# Mutating a nanobody against a DUF7662 domain-containing protein

The target was a DUF7662 domain-containing protein from Bacillota, possibly a single domain of it: MHRRKSNKGKYYPLEEYLMSCGSSCVKLSFEDLEKIIGDSLPPSASKHRTWWANGGHVQAFAWLRAGYKVEEVSLGDYVVFVKKEGFYGS

The starting binder was a 117-residue nanobody: DVQLVESGGGVVQPGGSLRLSCVASGYTSSIYDMGWYRQAPGKEREKVAHILGDTNAEYADSAKGRFTISRDESKNTVYLQMNSLRPEDTAAYYCRAYNFKYGLEYWGQGTLVTVSS

Computed backbone of the complex, before any changes:
């Protein structure tokens, strides 16, 4: 059975992917991130570490609501998400 | 439209191995998270493993250390290598394709795995 999702923003697919993960540490290449969101990352994601800050930006809501934070980023290459301390799972 | 065809199921003794295959046709599977699920009689279907791209594999606790999911994008095929099989692994195994951008989900017909002495 197919279900069509309401438009929840460009980065909602990342939130859903991270919610589907069981691992406390998730490493994603920028290529795989673009596959998840079905769109290109903006140039800022490859140029500025601050784009990956754990707050204040719309993209951060995706991983924060899924219970993760950015632990490490290699600009233009990969990002590492880790479960926030005290996250209950699911 | 995406169609999924599983194969590789069969009867095997405890401790044995099987490799399941899922061939995808239609749109390319490189934009889908691909997964294996199983359903034993009288139980709910449960996730076994899934993979995005060829490096981002996740496993259920029951599969860790025994099963390996892998992907050959050139053949639009996803594999589940199942080692050290146990009677409780007996189930119908289903391939799933999921597109996170659009929330589109596709299932195969299933392939039966029976582990018995």
């Amino acid at each position: 059975m197919h279900r069509r999702k309401s438009n929840k923003g460009k980065y909602y697919p990342l939130e859903e992917y991270l919610m589907s993960c069981g691992s406390s540490c998730v490493k994603l290449s920028f290529e795989d991130l673009e596959k998840i969101i079905g769109d290109s990352l903006p140039p800022s994601a490859s140029k500025h570490r601050t784009w990956w800050a754990n707050g204040g930006h719309v993209q951060a809501f995706a991983w924060l609501r899924a219970g993760y934070k950015v632990e490490e980023v290699s600009l233009g290459d990969y990002v590492v998400f880790v479960k926030k301390e005290g996250f209950y799972g699911s | 439209d995406v169609q999924l065809v599983e194969s590789g199921g069969g009867v095997v003794q405890p401790g044995g191995s099987l490799r399941l295959s899922c061939v995808a046709s239609g749109y390319t599977s490189s934009i889908y998270d691909m997964g294996w699920y199983r359903q034993a009689p009288g139980k709910e279907r449960e996730k076994v493993a899934h993979i995005l791209g060829d490096t981002n594999a996740e496993y259920a606790d029951s599969a860790k250390g025994r099963f390996t999911i892998s992907r050959d994008e050139s053949k639009n095929t996803v594999y589940l290598q199942m080692n050290s099989l146990r009677p409780e692994d007996t189930a119908a195994y289903y391939c799933r394709a999921y597109n996170f951008k659009y929330g589109l989900e596709y299932w195969g017909q299933g392939t039966l795995v029976t582990v018995s002495s």

Numbering runs sequentially along each chain, not by an antibody scheme. All structures and outcomes here were computed, and none was confirmed by experiment.

The site centered on two helical stretches of the target, one bearing E16, Y17, S20 and C21, the other D32, K35 and I36. The target's basic N-terminal loop lay nearby. At the start, binder L52 and F100 both rested against target Y17, while binder Y98, K47, E58 and N56 formed hydrogen bonds to target E16, the S20 backbone, S23 and D32, respectively.

## F100->M and L104->V

With F100->M and L104->V, the binder was predicted to fall far short of the starting design. In CDR3, F100 had packed against target P13, E16 and Y17, whereas L104 only grazed target H2. The variant could not be placed reliably. Trading a rigid ring for a flexible chain may have been costly, but the two mutations were not separated.

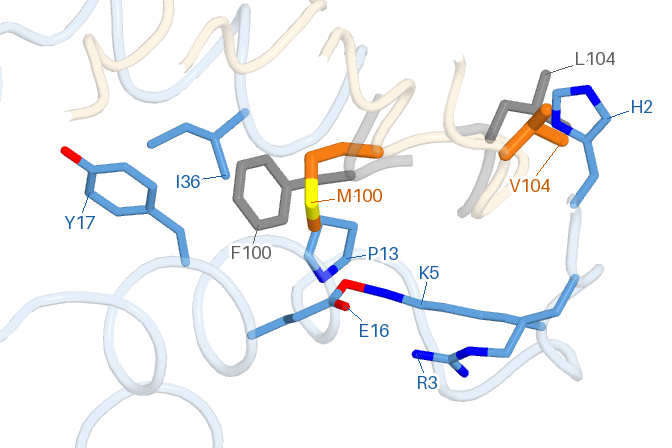
F100->M and L104->V, overlaid on the earlier pose near target H2, P13, E16 and Y17, with old side chains gray, new ones orange and target residues blue. Throughout, dashed lines are the polar contacts of just the one model drawn; the text counts only contacts that most of the models share.

## Y102->D

Carrying Y102->D, the binder formed a much weaker predicted interaction than the starting design. Y102, in CDR3, had brushed target R3, R4 and K5. An acid might seem suited to these basic neighbors, yet no dependable binding mode emerged. Such light contacts did not explain the loss; perhaps the tyrosine supported its own loop.

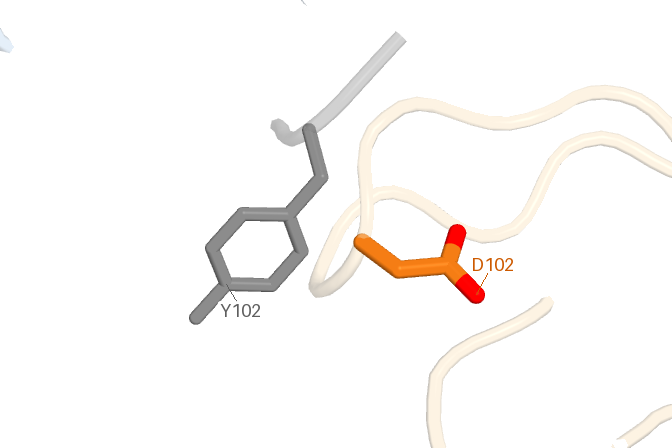
Y102->D, overlaid on the earlier pose, with no target residue close enough to draw.

## G53->R and F100->W

The G53->R and F100->W mutant showed sharply diminished binding in the model. G53, in CDR2, had lightly touched target D32 and K35, and F100 had lain against target Y17. With both enlarged, the variant's position became uncertain. Either side chain could have crowded the interface.

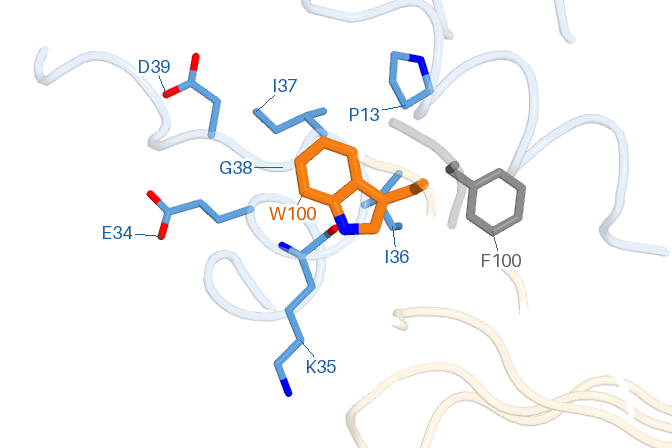
F100->W, overlaid on the earlier pose near target P13, K35, I36 and I37.

## G103->D

The complex bearing G103->D was predicted to be far looser than the starting one. This CDR3 glycine had only skimmed target R3 and K5, and the aspartate variant found no convincing fit. Glycine permits backbone angles that other residues resist, so loop shape may have outweighed charge attraction.

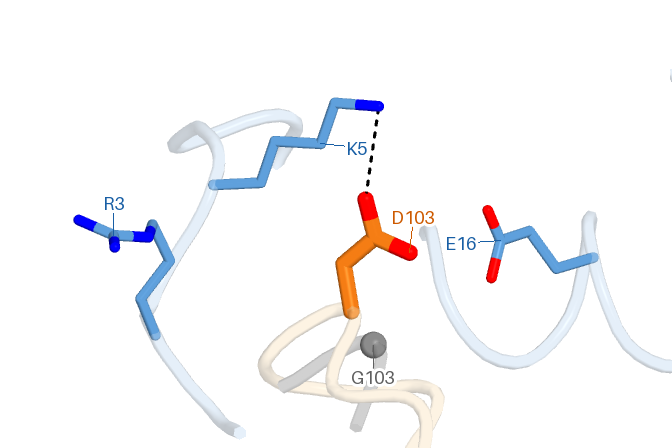
G103->D with target R3, K5 and E16.

## Y102->R and G103->N

When Y102->R and G103->N were introduced, computed binding weakened greatly. Both original residues had bordered the target's basic loop, and the model could no longer settle on a complex. Since aspartate had also fared badly at each position, losing the tyrosine and glycine seemed a likelier cause than any particular charge.

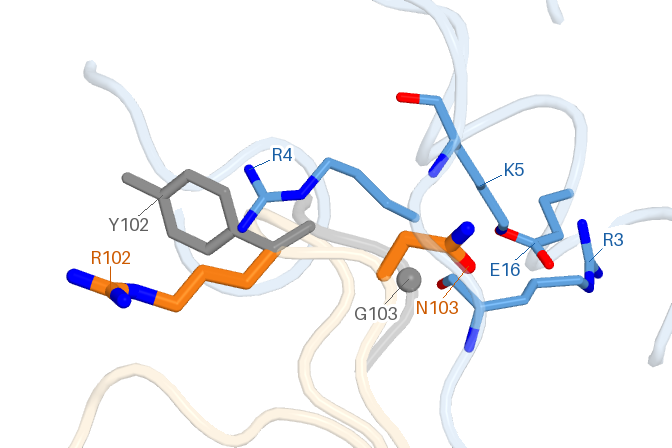
Y102->R and G103->N, overlaid on the earlier pose near target R3, R4, K5 and E16.

## D33->F and Y98->G

Per the model, D33->F with Y98->G probably lowered affinity by a wide margin. Binder D33, in CDR1, had just reached target Y17, while Y98, in CDR3, had packed and hydrogen-bonded against target E16. No trustworthy arrangement remained. Glycine can supply neither interaction, although the added phenylalanine could also have contributed.

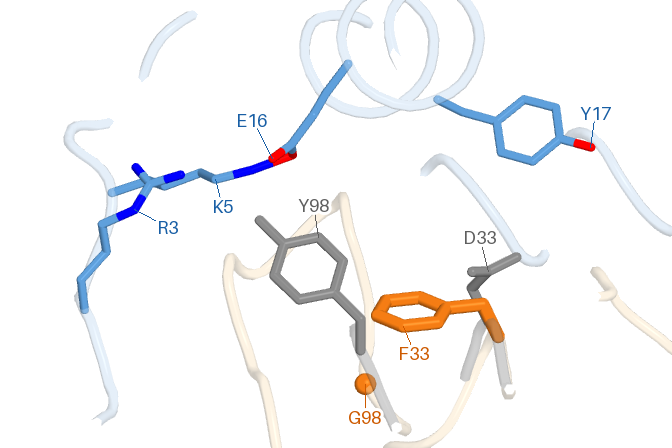
D33->F and Y98->G, overlaid on the earlier pose near target E16 and Y17.

## F100->I

With F100->I, the binder was expected to perform far below the starting design, still the best design so far. The ring's packing on target P13, E16 and Y17 gave way to an unresolved binding mode. Isoleucine is also hydrophobic, so this isolated mutation suggested that phenylalanine's size and flat shape mattered.

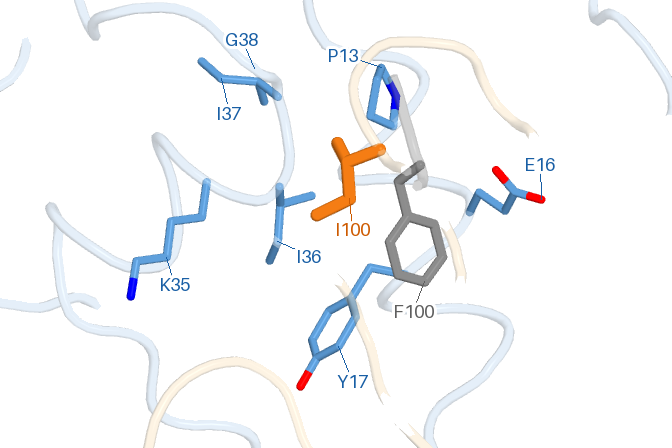
F100->I, overlaid on the earlier pose near target P13, E16, Y17 and I36.

## E58->K and Y102->V

Carrying E58->K and Y102->V, the binder made a far weaker modelled interaction. E58, in CDR2, had packed on target C21 and hydrogen-bonded to S23 and the G22 and S23 backbone. The variant was not docked with any certainty. Lysine's charged tip cannot accept hydrogen bonds, but removing Y102 from beside the target's basic loop may have sufficed.

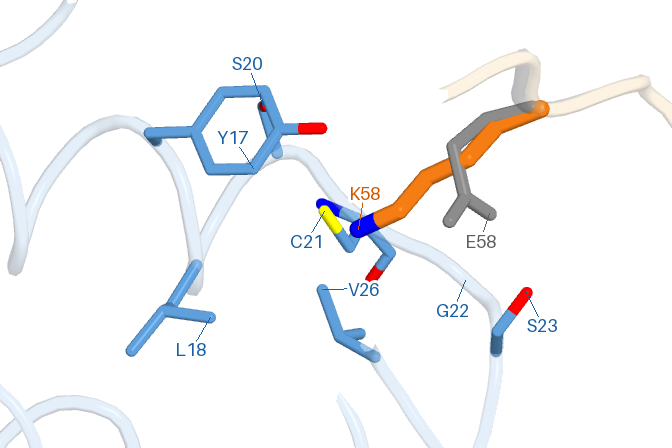
E58->K, overlaid on the earlier pose near target C21, G22 and S23.

## D33->L

The D33->L mutant showed enhanced predicted binding and became the best design so far. Like the aspartate, the leucine barely reached target Y17, and the contact changes lay elsewhere. Binder Y32 gained a hydrogen bond to target D32 and packing against D32 and K35. Meanwhile, binder Y98 stopped packing on target E16, and F100 left target P13 and E16. Leucine may have helped indirectly, by seating CDR1 more favorably.

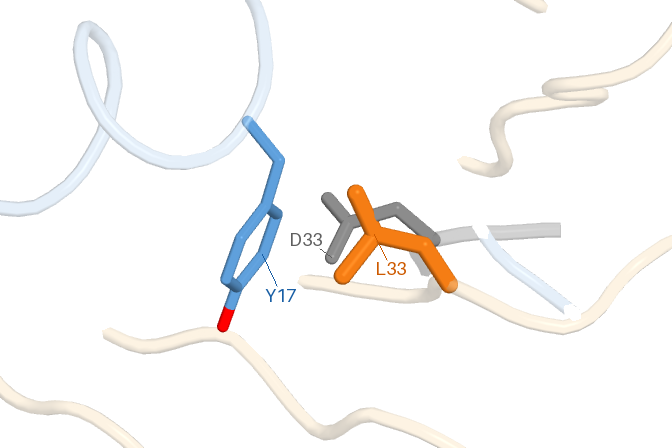
D33->L beside target Y17.

## L52->W and Y98->L

The complex bearing L52->W and Y98->L was computed to be much looser than that of the best design so far. L52, in CDR2, had nestled among target Y17, D32 and I36, and Y98 had kept its hydrogen bond to target E16. The new binder had no well-defined placement. Tryptophan may have been too bulky, and leucine lacks tyrosine's hydroxyl; either could account for the result.

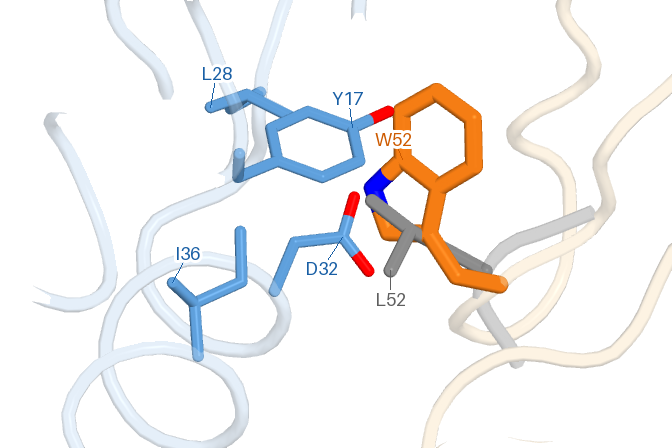
L52->W, overlaid on the earlier pose near target Y17, L28, D32 and I36.

## L33->G and E105->D

Once L33->G and E105->D were introduced, predicted binding dropped steeply. Binder L33 had lightly touched target Y17, while E105, in CDR3, had no persistent contact. The model offered no credible complex. Glycine may have left CDR1 unsupported, though the shortened acid could not be ruled out.

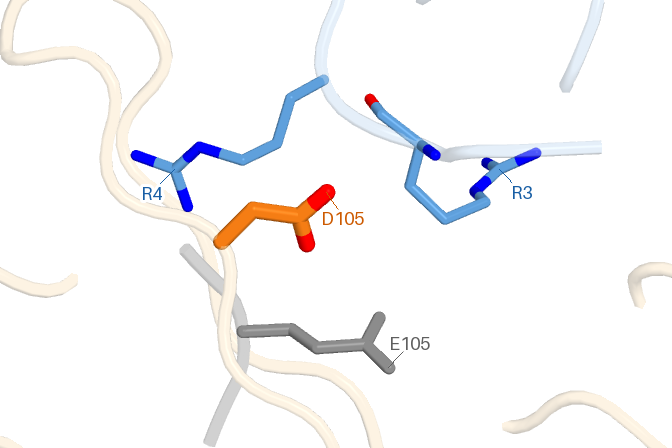
E105->D with target R3 and R4.

## L33->I

According to the model, L33->I probably reduced affinity greatly. Isoleucine packed on target Y17 more fully than leucine had, but binder F100 lost its packing on target I36. Branching next to the backbone may have disturbed neighboring side chains. A closer local contact did not guarantee a better interface.

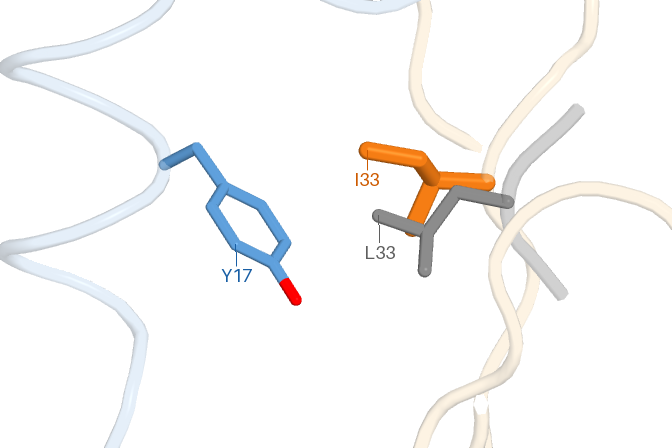
L33->I beside target Y17.

## L52->R and N56->T

With L52->R and N56->T, the binder was predicted to trail the best design so far badly. L52 had packed on target Y17, D32 and I36, and N56, also in CDR2, had hydrogen-bonded to target D32 and the K27 backbone. The variant's orientation was left in doubt. Arginine, like tryptophan, may have been too large for leucine's space, while threonine may have been too short for those bonds.

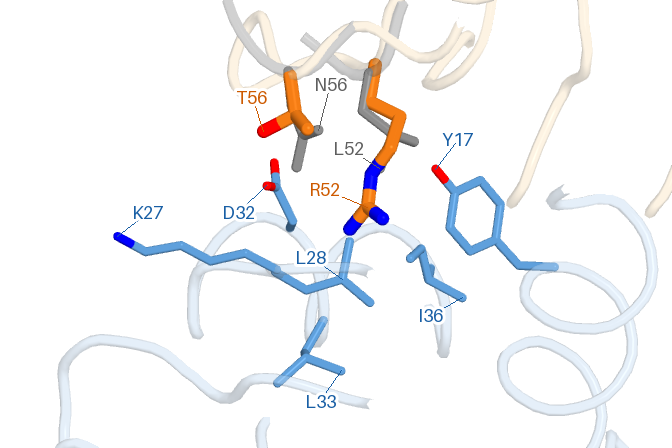
L52->R and N56->T, overlaid on the earlier pose near target Y17, K27, D32 and I36.

## D54->K and E58->N

Carrying D54->K and E58->N, the binder formed a stronger predicted interaction, and both CDR2 mutations were kept. Position 54 made no steady contact before or after. At 58, glutamate's hydrogen bond to target S23 became a light touch, so the contacts did not explain the gain. Removing two acids and adding a base may have suited a site containing target E16, E31 and D32, but neither mutation was tested alone.

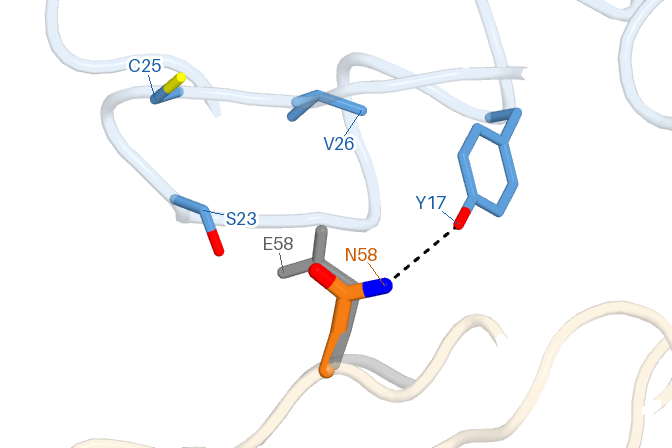
E58->N near target Y17, S23, C25 and V26.

## H50->G and F100->L

The H50->G and F100->L mutant had greatly diminished computed binding. H50, in CDR2, had hydrogen-bonded to target Y17 and packed on Y17 and C21; F100 had packed on target Y17 and I36. No reliable complex was found. The pair removed two rings from around the same target tyrosine, which plausibly undermined the center of the interface.

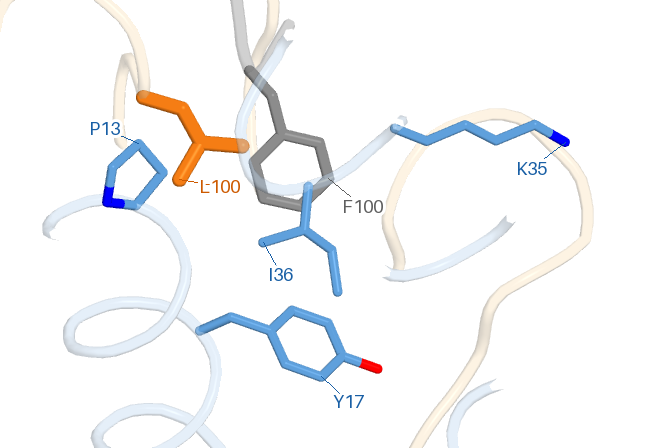
F100->L with target P13, Y17, K35 and I36.

## N99->Y and E105->S

The complex bearing N99->Y and E105->S was predicted to be tighter than that of the best design so far, and both mutations were carried forward. Neither CDR3 position contacted the target steadily, before or after. Loop support or the loss of another negative charge might have helped, but the contacts gave no answer.

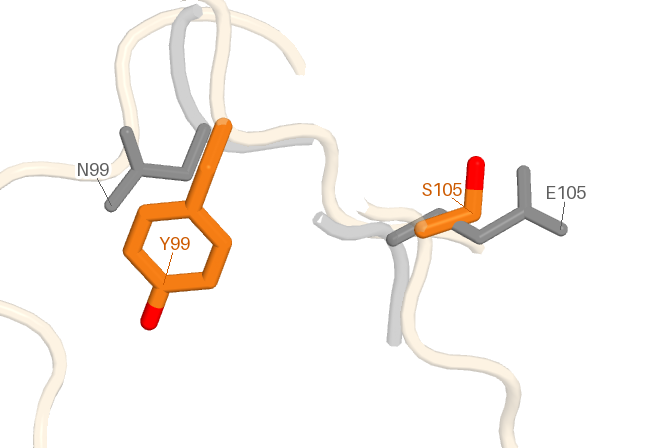
N99->Y and E105->S, with no target residue near enough to draw.

## F100->G and G103->S

When F100->G and G103->S were introduced, modelled binding weakened substantially. Packing by F100 on target Y17 and I36 gave way to a faint touch on K35, while position 103 remained without steady contact. The binder shifted: K101 gained packing on target G38, but Y32 and N56 lost their hydrogen bonds to target D32, and Y32 its packing there. The ring may have anchored the orientation, although the serine's share was unknown.

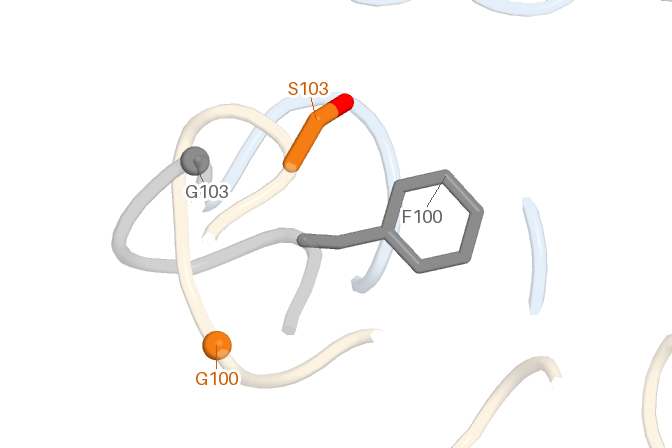
F100->G and G103->S, with the old binder overlaid on the new pose and no target residue close enough to draw.

## The best design overall

The best design combined D33->L, D54->K, E58->N, N99->Y and E105->S. It had a confidently modelled interface and was predicted to bind far better than the start.

Its sequence was: DVQLVESGGGVVQPGGSLRLSCVASGYTSSIYLMGWYRQAPGKEREKVAHILGKTNANYADSAKGRFTISRDESKNTVYLQMNSLRPEDTAAYYCRAYYFKYGLSYWGQGTLVTVSS

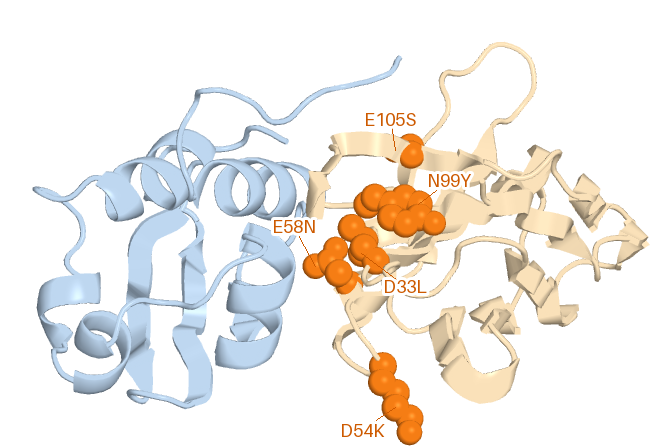
The whole final complex, with the target pale blue, the binder pale orange and the mutated side chains as orange spheres.

## What this target wants from a binder

The predictions favored surrounding target Y17 with binder L33, H50, L52 and F100, with the latter two also covering target I36 and H50 supplying a hydrogen bond to Y17. Shape appeared to matter as much as hydrophobicity: leucine was preferred to isoleucine at 33, and every variant replacing F100 fared much worse.

Around that core, the favored design used hydrogen-bonding side chains. Binder Y32 and N56 engaged target D32, Y98 engaged target E16, and framework K47 reached the backbone of target S20 and C21. In the final complex, binder N58 packed on target C21 and hydrogen-bonded to S23.

The predictions argued against replacing binder Y102 or G103 despite their slight contacts, including with acids facing the target's basic loop. Larger residues at 52 and changes at 98 also looked unfavorable, though only tested in pairs. Each predicted gain removed at least one acidic side chain from the binder, so the results tentatively favored a less negative binder that leaves the packing around target Y17 intact.